# Fitting a minibinder to a strand, a helix and a loop on an HSP90-like ATPase domain

This site asks a binder to handle several kinds of chemistry at once. An exposed strand offers backbone hydrogen bonds, a neighbouring helix presents hydrophobic side chains, and the loop leading into that helix mixes proline and alanine with charges of both signs. The target is a histidine kinase/HSP90-like ATPase domain-containing protein from Streptosporangiaceae.

Target sequence: MTTPTMAAVSAQRRFPGESEQVSQVRTWVDGLLPGDCPRRADVAVVVSELVTNALVHSVSGMGGSFAVRAAIDATSVELSVADQGPRPIPAAREPDASGWGLAVIVAELVDEIRTTITPAGRTTWCRLTWPNGRS

The starting minibinder, 85 residues long: SRVGREVKEVMKSFPQVEVTGSLFESYPDENITFTYFFYRDKRRKSIITVVTREGSELVFLWIGGKPYVFKNVEEFAAFMRKVLN

The predicted pose of the binder on its target:
């Protein structure tokens, strides 16, 4: 049996689609991070941008809601925001970079960012990592 | 993808261009995946976005707030040499 350095934390919470919730999500995620997380400030920025994207670009911000999931261990955090998706749902797919200005900020801070869109909704997922500070 | 790798090589050839990140955007019900490559033009202090689609030769570009579509990387590269030099 290996000796774990930190137990993984996995949590999910649903939030009303209101601009006041950006700070609430940020505070909630911050409370899940290890006390010595060296990326705490970067995580706060990423959370704020992901939630703002959900509020500005989906039904979630028009009286709906969104869910945030966080999976955290000693060296990493995975965040996902699931929103109700855009309306109307586009019938044809060409890329549209005009809607990704907020993702540019996140993409610079994270290891990976992915968005999946279906008729059921949109989920944006990302991962940040940091070195293990213990020996 | 091959087209994504070739785009990266083209953009690497411009010393004022800095890689700032990337994003995958998937529509699995339609079997469509886009890869967005984000760059900063340090000379103009602006963002350049290049997008490729899995299984396609097309290259999509946003520069100077204007969208462009090229049928292949060769035409994309020729355009970028004109605009960034």
């Amino acid at each position: 049996m290996t000796t774990p350095t930190m137990a993984a934390v996995s949590a999910q919470r649903r939030f009303p689609g209101e601009s006041e919730q950006v700070s609430q999500v940020r505070t909630w995620v911050d409370g899940l991070l290890p006390g010595d997380c060296p990326r705490r400030a970067d995580v706060a920025v990423v959370v704020s941008e992901l939630v703002t994207n959900a509020l500005v670009h989906s039904v979630s911000g028009m009286g709906g809601s969104f869910a945030v999931r966080a999976a955290i261990d000693a060296t990493s955090v995975e965040l996902s925001v699931a929103d109700q998706g855009p309306r109307p749902i586009p019938a044809a797919r060409e890329p549209d970079a005009s809607g990704w200005g907020l993702a540019v900020i996140v993409a610079e801070l994270v290891d990976e960012i992915r968005t999946t869109i279906t008729p059921a909704g949109r989920t944006t997922w990302c991962r940040l990592t940091w070195p293990n500070g213990r020996s | 993808s091959r087209v994504g790798r070739e785009v990266k090589e083209v953009m690497k050839s411009f010393p004022q261009v800095e890689v700032t990140g990337s994003l995958f955007e998937s529509y699995p019900d339609e079997n469509i995946t886009f890869t967005y490559f984000f760059y900063r033009d340090k000379r103009r202090k602006s963002i350049i976005t290049v997008v490729t689609r899995e299984g396609s030769e097309l290259v999509f570009l946003w520069i100077g707030g204007k969208p462009y579509v090229f049928k292949n990387v060769e035409e994309f590269a020729a355009f970028m040499r004109k605009v960034l030099n």

All structures and effects of mutations here are inferred from computed predictions, and none is measured.

In the starting model, binder Phe24 and Ser26, on the first strand, pair through their backbones with target Ile113, Thr115 and Ile117. Binder Leu23, Tyr36 and Phe38 meet the target helix, while Val51, Phe60 and Trp62 gather around target Pro95 in the loop. Each mutant is made from the current lead and compared with it, beginning with this design.

## Val51Met

Val51Met sharply decreases predicted affinity. The valine, on the binder's third strand, rests against target Pro95, whereas the methionine mutant has no reliable bound arrangement. A longer side chain may fit badly in a space shared with binder Phe60 and Trp62.

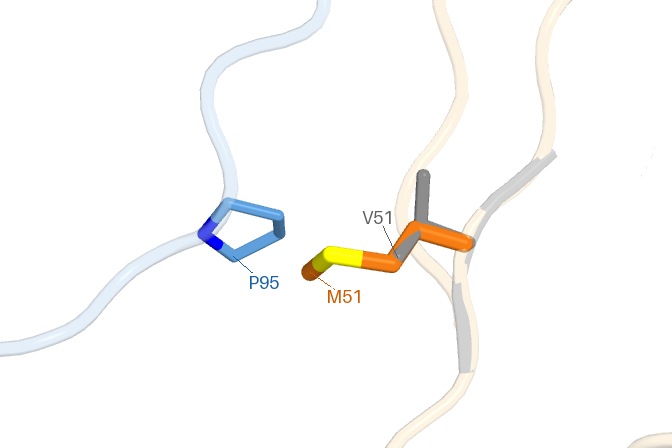
Val51Met overlaid on the earlier pose near target Pro95, with the old side chain gray, the new one orange and the target blue. Each close-up shows one of several predicted models, with close polar atoms joined by dashes; a bond that most other predictions lack is treated as absent in the text.

## Asp29Lys

The Asp29Lys mutant is a much poorer predicted binder. The aspartate, in the loop after the first strand, only grazes target Thr118 and Pro119, yet reversing its charge leaves the binder's placement uncertain. Such light contacts do not explain the loss.

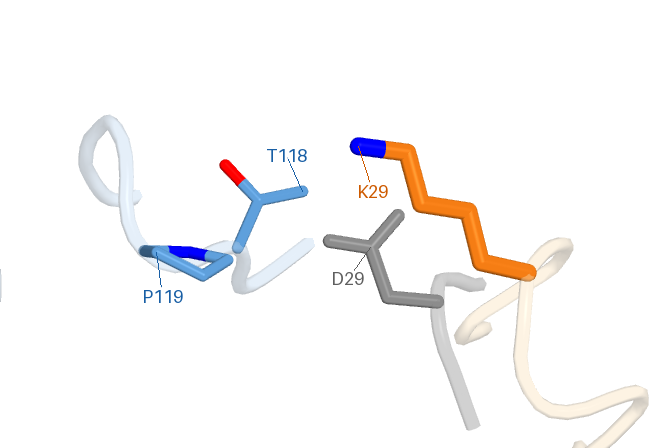
Asp29Lys overlaid on the earlier pose, with target Thr118 and Pro119.

## Phe24Lys

With Phe24Lys, the modelled interaction gets far weaker. The phenylalanine lays its ring against target Arg114 while its backbone pairs with Ile113 and Thr115. The mutant cannot be placed with confidence, but lysine could in principle make the same backbone bonds, so I suspect the lost ring and a positive charge beside the arginine.

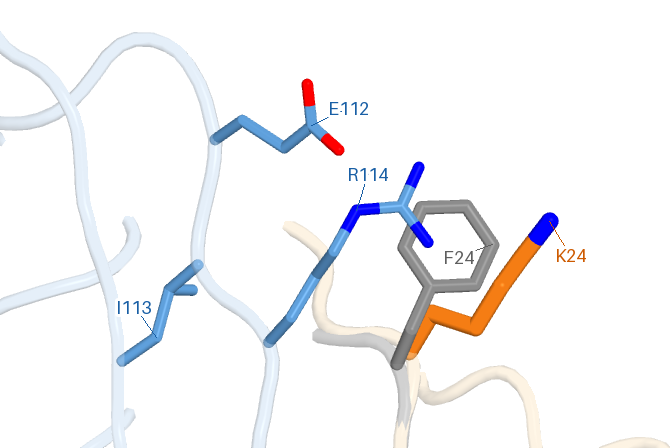
Phe24Lys on the earlier pose, beside target Glu112, Ile113 and Arg114.

## Ser26Glu + Phe34Asn + Ala77Lys

Together, Ser26Glu + Phe34Asn + Ala77Lys are predicted to stabilize the complex, and this mutant becomes the current lead. Binder Glu26 keeps the strand pairing and adds a salt bridge to target Arg114 and a hydrogen bond to Thr116. On the second strand, Asn34 gives up the phenylalanine's packing against target Arg93, Glu94 and Pro95, and only brushes the proline. Position 77, on the binder's second helix, has no lasting contact before or after.

Nearby, binder Arg53 gains a hydrogen bond to the target Arg93 backbone, and binder Trp62 trades target Pro95 for Ser98. Binder Tyr36 lets go of target Pro95 and the Asp96 backbone. The salt bridge is an attractive explanation, but this comparison cannot divide the credit among the mutations.

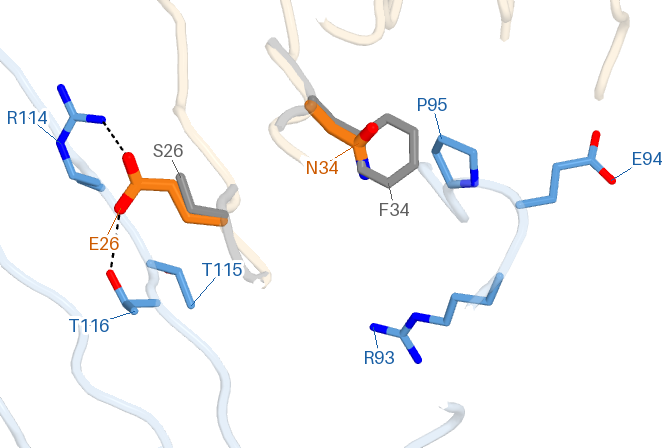
Ser26Glu and Phe34Asn, with target Arg93 to Pro95 and Arg114 to Thr116.

## Leu23Met

Leu23Met leaves predicted affinity about the same, so the leucine stays. From the first strand it touches target Trp100 and Ile113, while methionine keeps only Ile113. Either hydrophobic side chain seems adequate here.

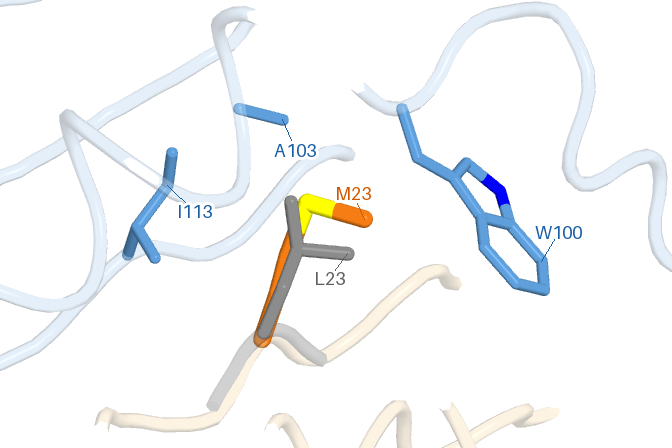
Leu23Met among target Trp100, Ala103 and Ile113.

## Tyr36His

The modelled interaction is essentially unchanged by Tyr36His, which is not carried forward. The second-strand tyrosine lies against target Ala97 and Trp100 and hydrogen bonds to the latter, whereas histidine retains just the Trp100 packing. New contacts, from binder Glu25 to target Trp100 and from binder Asn34 to target Pro95, may make up the difference.

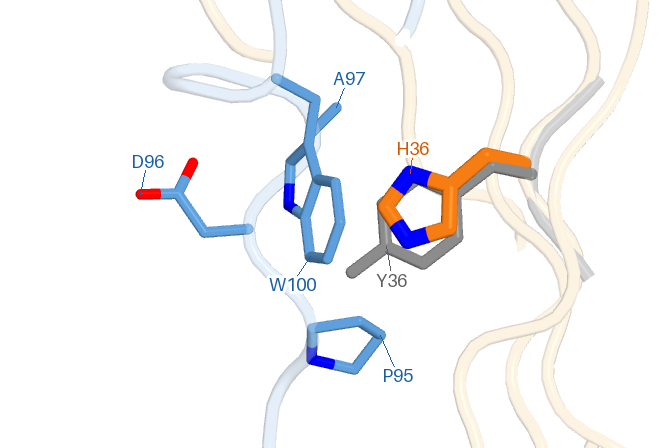
Tyr36His with target Pro95, Asp96, Ala97 and Trp100.

## Tyr27Trp

Tyr27Trp makes a poorer predicted binder. At the end of the first strand, tyrosine sits against target Ile117, and tryptophan keeps that contact while also reaching Ile89. Elsewhere, binder Ile47 gains target Val104 and binder Phe24 loses target Glu112. The larger ring may shift how the strand sits, though the contacts give no clear cause.

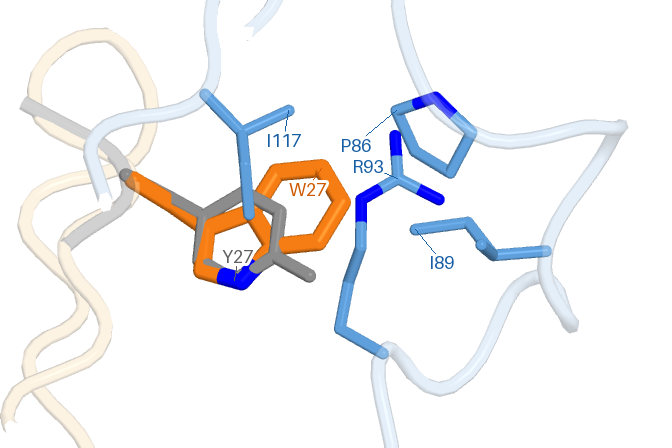
Tyr27Trp with target Pro86, Ile89, Arg93 and Ile117.

## Tyr27Glu + Glu30Asp + Ile47Leu

Predicted affinity decreases steeply with Tyr27Glu + Glu30Asp + Ile47Leu, and no dependable complex emerges. In the current lead, Tyr27 covers target Ile117, while Glu30 in the loop and Ile47 on the third strand merely skim target Ala92 and Val104, respectively. A carboxylate in place of a ring beside isoleucine looks the likeliest problem, although the other mutations could contribute.

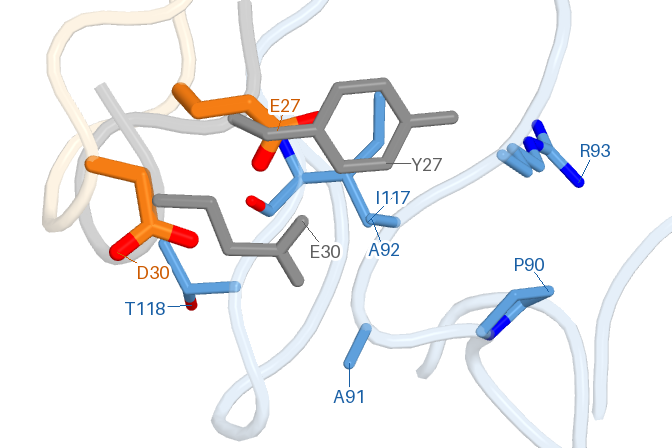
Tyr27Glu and Glu30Asp on the earlier pose, with target Pro90 to Arg93, Ile117 and Thr118.

## Leu23Lys + Tyr36Glu + Phe60Arg

Leu23Lys + Tyr36Glu + Phe60Arg is predicted to destabilize the complex severely. Between them, the original side chains cover target Pro95, Ala97, Trp100 and Ile113, and the mutant's contacts are too uncertain to read. Burying charges against this largely nonpolar surface probably costs too much in lost hydration, but no single mutation can be blamed.

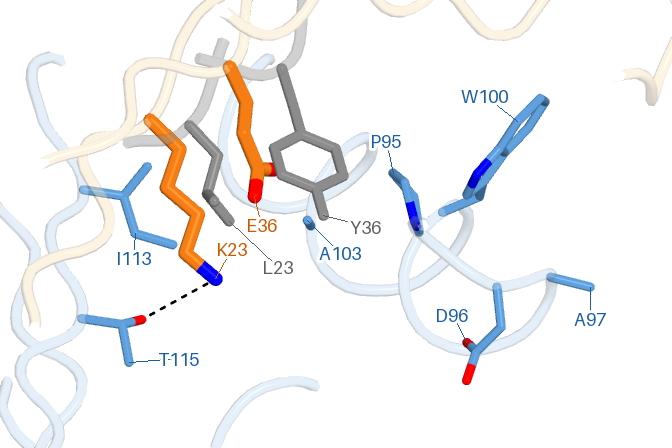
Leu23Lys and Tyr36Glu, with target residues including Pro95, Ala97, Trp100 and Ile113.

## Pro67Lys

With Pro67Lys, predicted affinity increases, and the mutation joins the current lead. Proline on the fifth strand makes no persistent contact, but lysine forms a salt bridge with target Glu94 and a hydrogen bond to the Pro95 backbone. Binder Trp62 also leaves target Ser98 for Pro95 and Asp96. The gain could come from these contacts, from relieving a strand of a proline, which lacks a backbone NH, or from both.

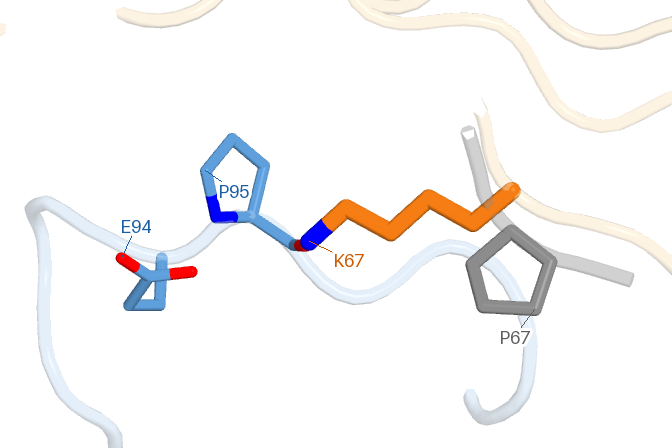
Pro67Lys beside target Glu94 and Pro95.

## Glu25Trp + Glu26Asn + Tyr27Phe

The Glu25Trp + Glu26Asn + Tyr27Phe mutant is a far poorer predicted binder, with no trustworthy position on the target. In the current lead, Glu25 and Tyr27 both touch target Ile117, the tyrosine also meets Ala92, and binder Glu26 engages target Arg114 and Thr116. Added bulk, lost negative charges and a missing hydroxyl arrive together on the pairing strand, so their effects cannot be separated.

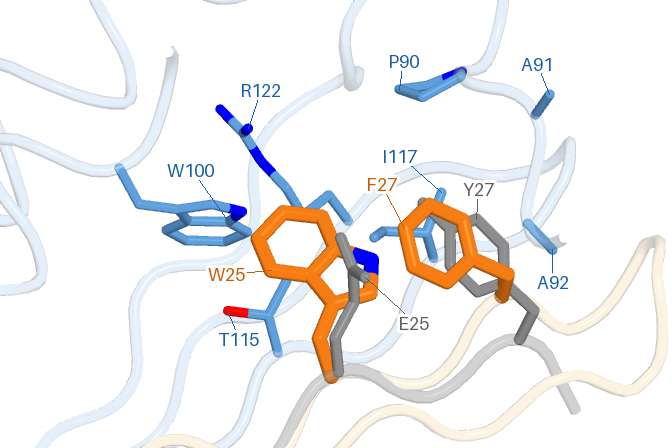
Glu25Trp and Tyr27Phe on the earlier pose, with target residues including Ala92, Trp100, Thr115 and Ile117.

## Lys67Tyr

Lys67Tyr makes the modelled interaction much weaker. Tyrosine leans on target Glu94 and hydrogen bonds to it, but the salt bridge and the bond to the target Pro95 backbone are gone. A flexible, positive side chain seems to suit this acidic part of the loop better than a neutral ring.

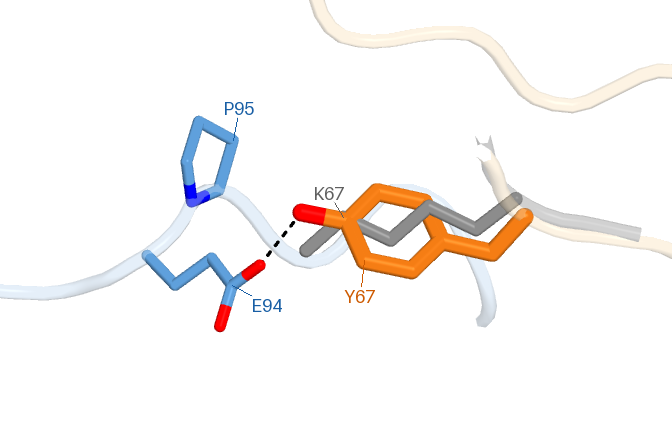
Lys67Tyr beside target Glu94 and Pro95.

## Glu26Gln

Predicted affinity decreases with Glu26Gln. Glutamine preserves the backbone pairing and still lies along target Arg114, but loses the salt bridge to it and the hydrogen bond to Thr116. Because the side chains are so similar in shape, this suggests that the carboxylate itself contributes.

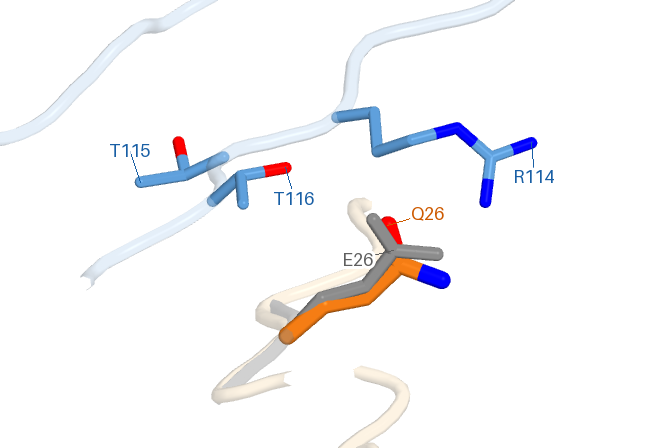
Glu26Gln with target Arg114, Thr115 and Thr116.

## Glu26Asn + Tyr27Gln + Ile32Val

Combining Glu26Asn + Tyr27Gln + Ile32Val is predicted to destabilize the complex greatly. It removes the carboxylate that faces target Arg114 and the ring that meets Ala92 and Ile117, and it shortens a second-strand side chain that also touches target Ala92. The resulting geometry is unreliable, and several losses may be adding up.

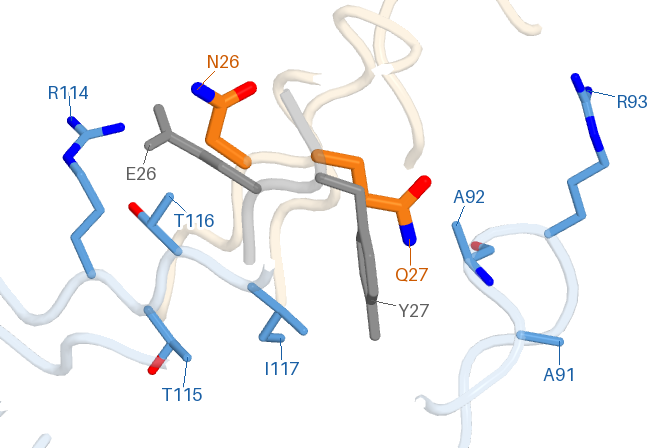
Glu26Asn and Tyr27Gln on the earlier pose, with target Ala91 to Arg93 and Arg114 to Ile117.

## Thr20Val

The modelled interaction gets stronger with Thr20Val, and this mutant becomes the current lead. A methyl replaces a hydroxyl on the first strand, and the side chain still rests against target Glu108. Binder Phe38 now reaches target Ala103 and binder Ile47 meets target Val104, so the sheet may sit more snugly on the helix. The gain comes even though binder Lys67 loses its salt bridge to target Glu94 and binder Arg53 approaches the similarly charged target Arg93.

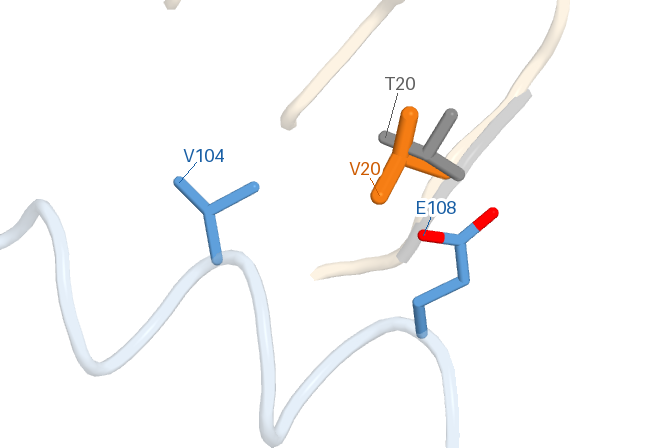
Thr20Val with target Val104 and Glu108.

## Gly21Leu + Phe24Tyr + Trp62His

Gly21Leu + Phe24Tyr + Trp62His brings a large decrease in predicted affinity. Where the first-strand glycine hardly reaches target Ala107, leucine contacts Ala103, Ala107 and Ile113. Binder Tyr24 keeps the strand pairing and the contact with target Arg114 but loses Glu112. On the fourth strand, His62 only grazes target Ala97, where tryptophan spans Pro95 to Ala97.

Other contacts rearrange too. Binder Val20 and Arg40 both lose target Glu108, binder Phe38 trades target Ala107 for Trp100, and binder Tyr36 and Arg53 gain loop contacts. Leucine may wedge the sheet out of position while histidine uncovers the loop, but neither effect is isolated.

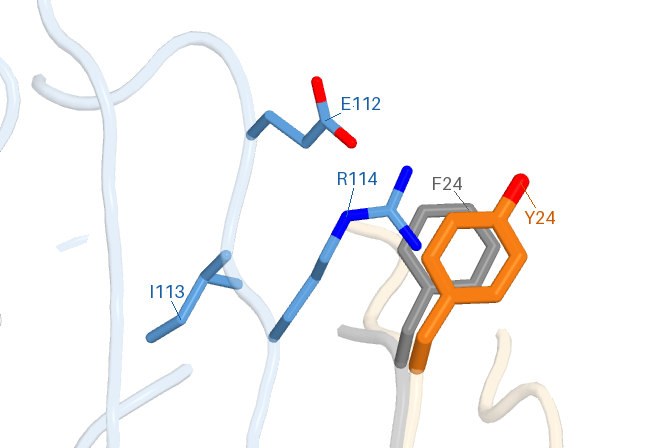
Phe24Tyr with target Glu112, Ile113 and Arg114.

## Phe38Ser

Phe38Ser gives a weaker modelled interaction. From the second strand, phenylalanine spreads across target Ala103, Val104 and Ala107, whereas serine scarcely reaches Val104. The small polar side chain presumably leaves this hydrophobic face of the helix poorly covered.

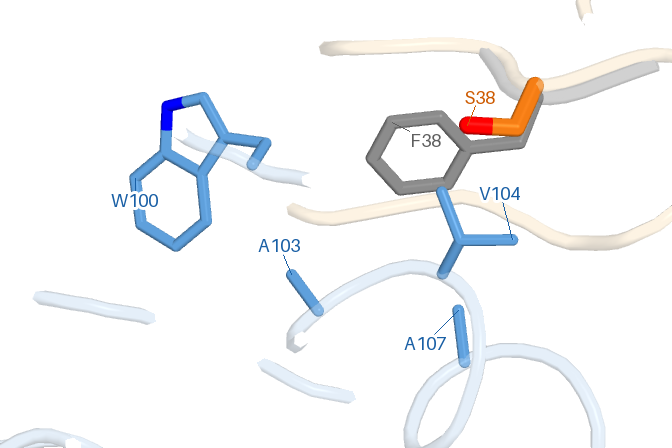
Phe38Ser with target Trp100, Ala103, Val104 and Ala107.

## Tyr27Glu

On its own, Tyr27Glu yields a much poorer predicted binder. The ring that lies against target Ala92 and Ile117 is gone, and the binder no longer docks convincingly. Since tryptophan also does worse than tyrosine here, the position appears to favor a ring of moderate size.

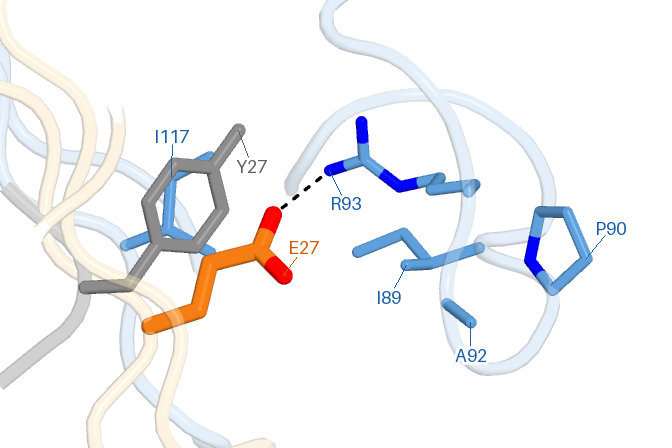
Tyr27Glu on the earlier pose, with target Ile89, Pro90, Ala92, Arg93 and Ile117.

## The final design and what the target asks of a binder

The best design in the series carries Thr20Val + Ser26Glu + Phe34Asn + Pro67Lys + Ala77Lys. It is a far better predicted binder than the start, and its interface is modelled with confidence.

Final sequence: SRVGREVKEVMKSFPQVEVVGSLFEEYPDENITNTYFFYRDKRRKSIITVVTREGSELVFLWIGGKKYVFKNVEEFKAFMRKVLN

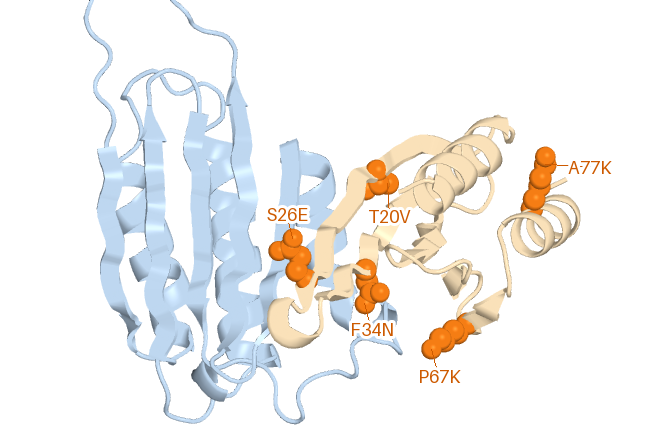
The whole final complex, with the target pale blue, the binder pale orange and the side chains that differ from the start as orange spheres.

The predictions favor a binder strand that pairs with target Ile113 to Ile117 and carries side chains matched to it. That means phenylalanine at binder position 24 against target Arg114, glutamate at 26 for target Arg114 and Thr116, and tyrosine at 27 against target Ala92 and Ile117.

Over the helix, they favor nonpolar cover from binder Val20, Leu23 and Phe38, with binder Arg40 offering a salt bridge to target Glu108. Methionine at 23 and histidine in place of Tyr36 are each tolerated. At the loop, the compact binder Val51 and the rings of Phe60 and Trp62 surround target Pro95. Lysine is preferred to proline or tyrosine at binder position 67, although its salt bridge is absent from the final model and is unlikely to be the whole reason.

The predictions argue against charges in place of the rings at binder positions 24 and 27, extra bulk at 27 or 51, a small polar residue at 38 and a neutral amide at 26. They also favor keeping binder Asp29 over lysine, a reminder that a residue with little direct contact is not necessarily free to change.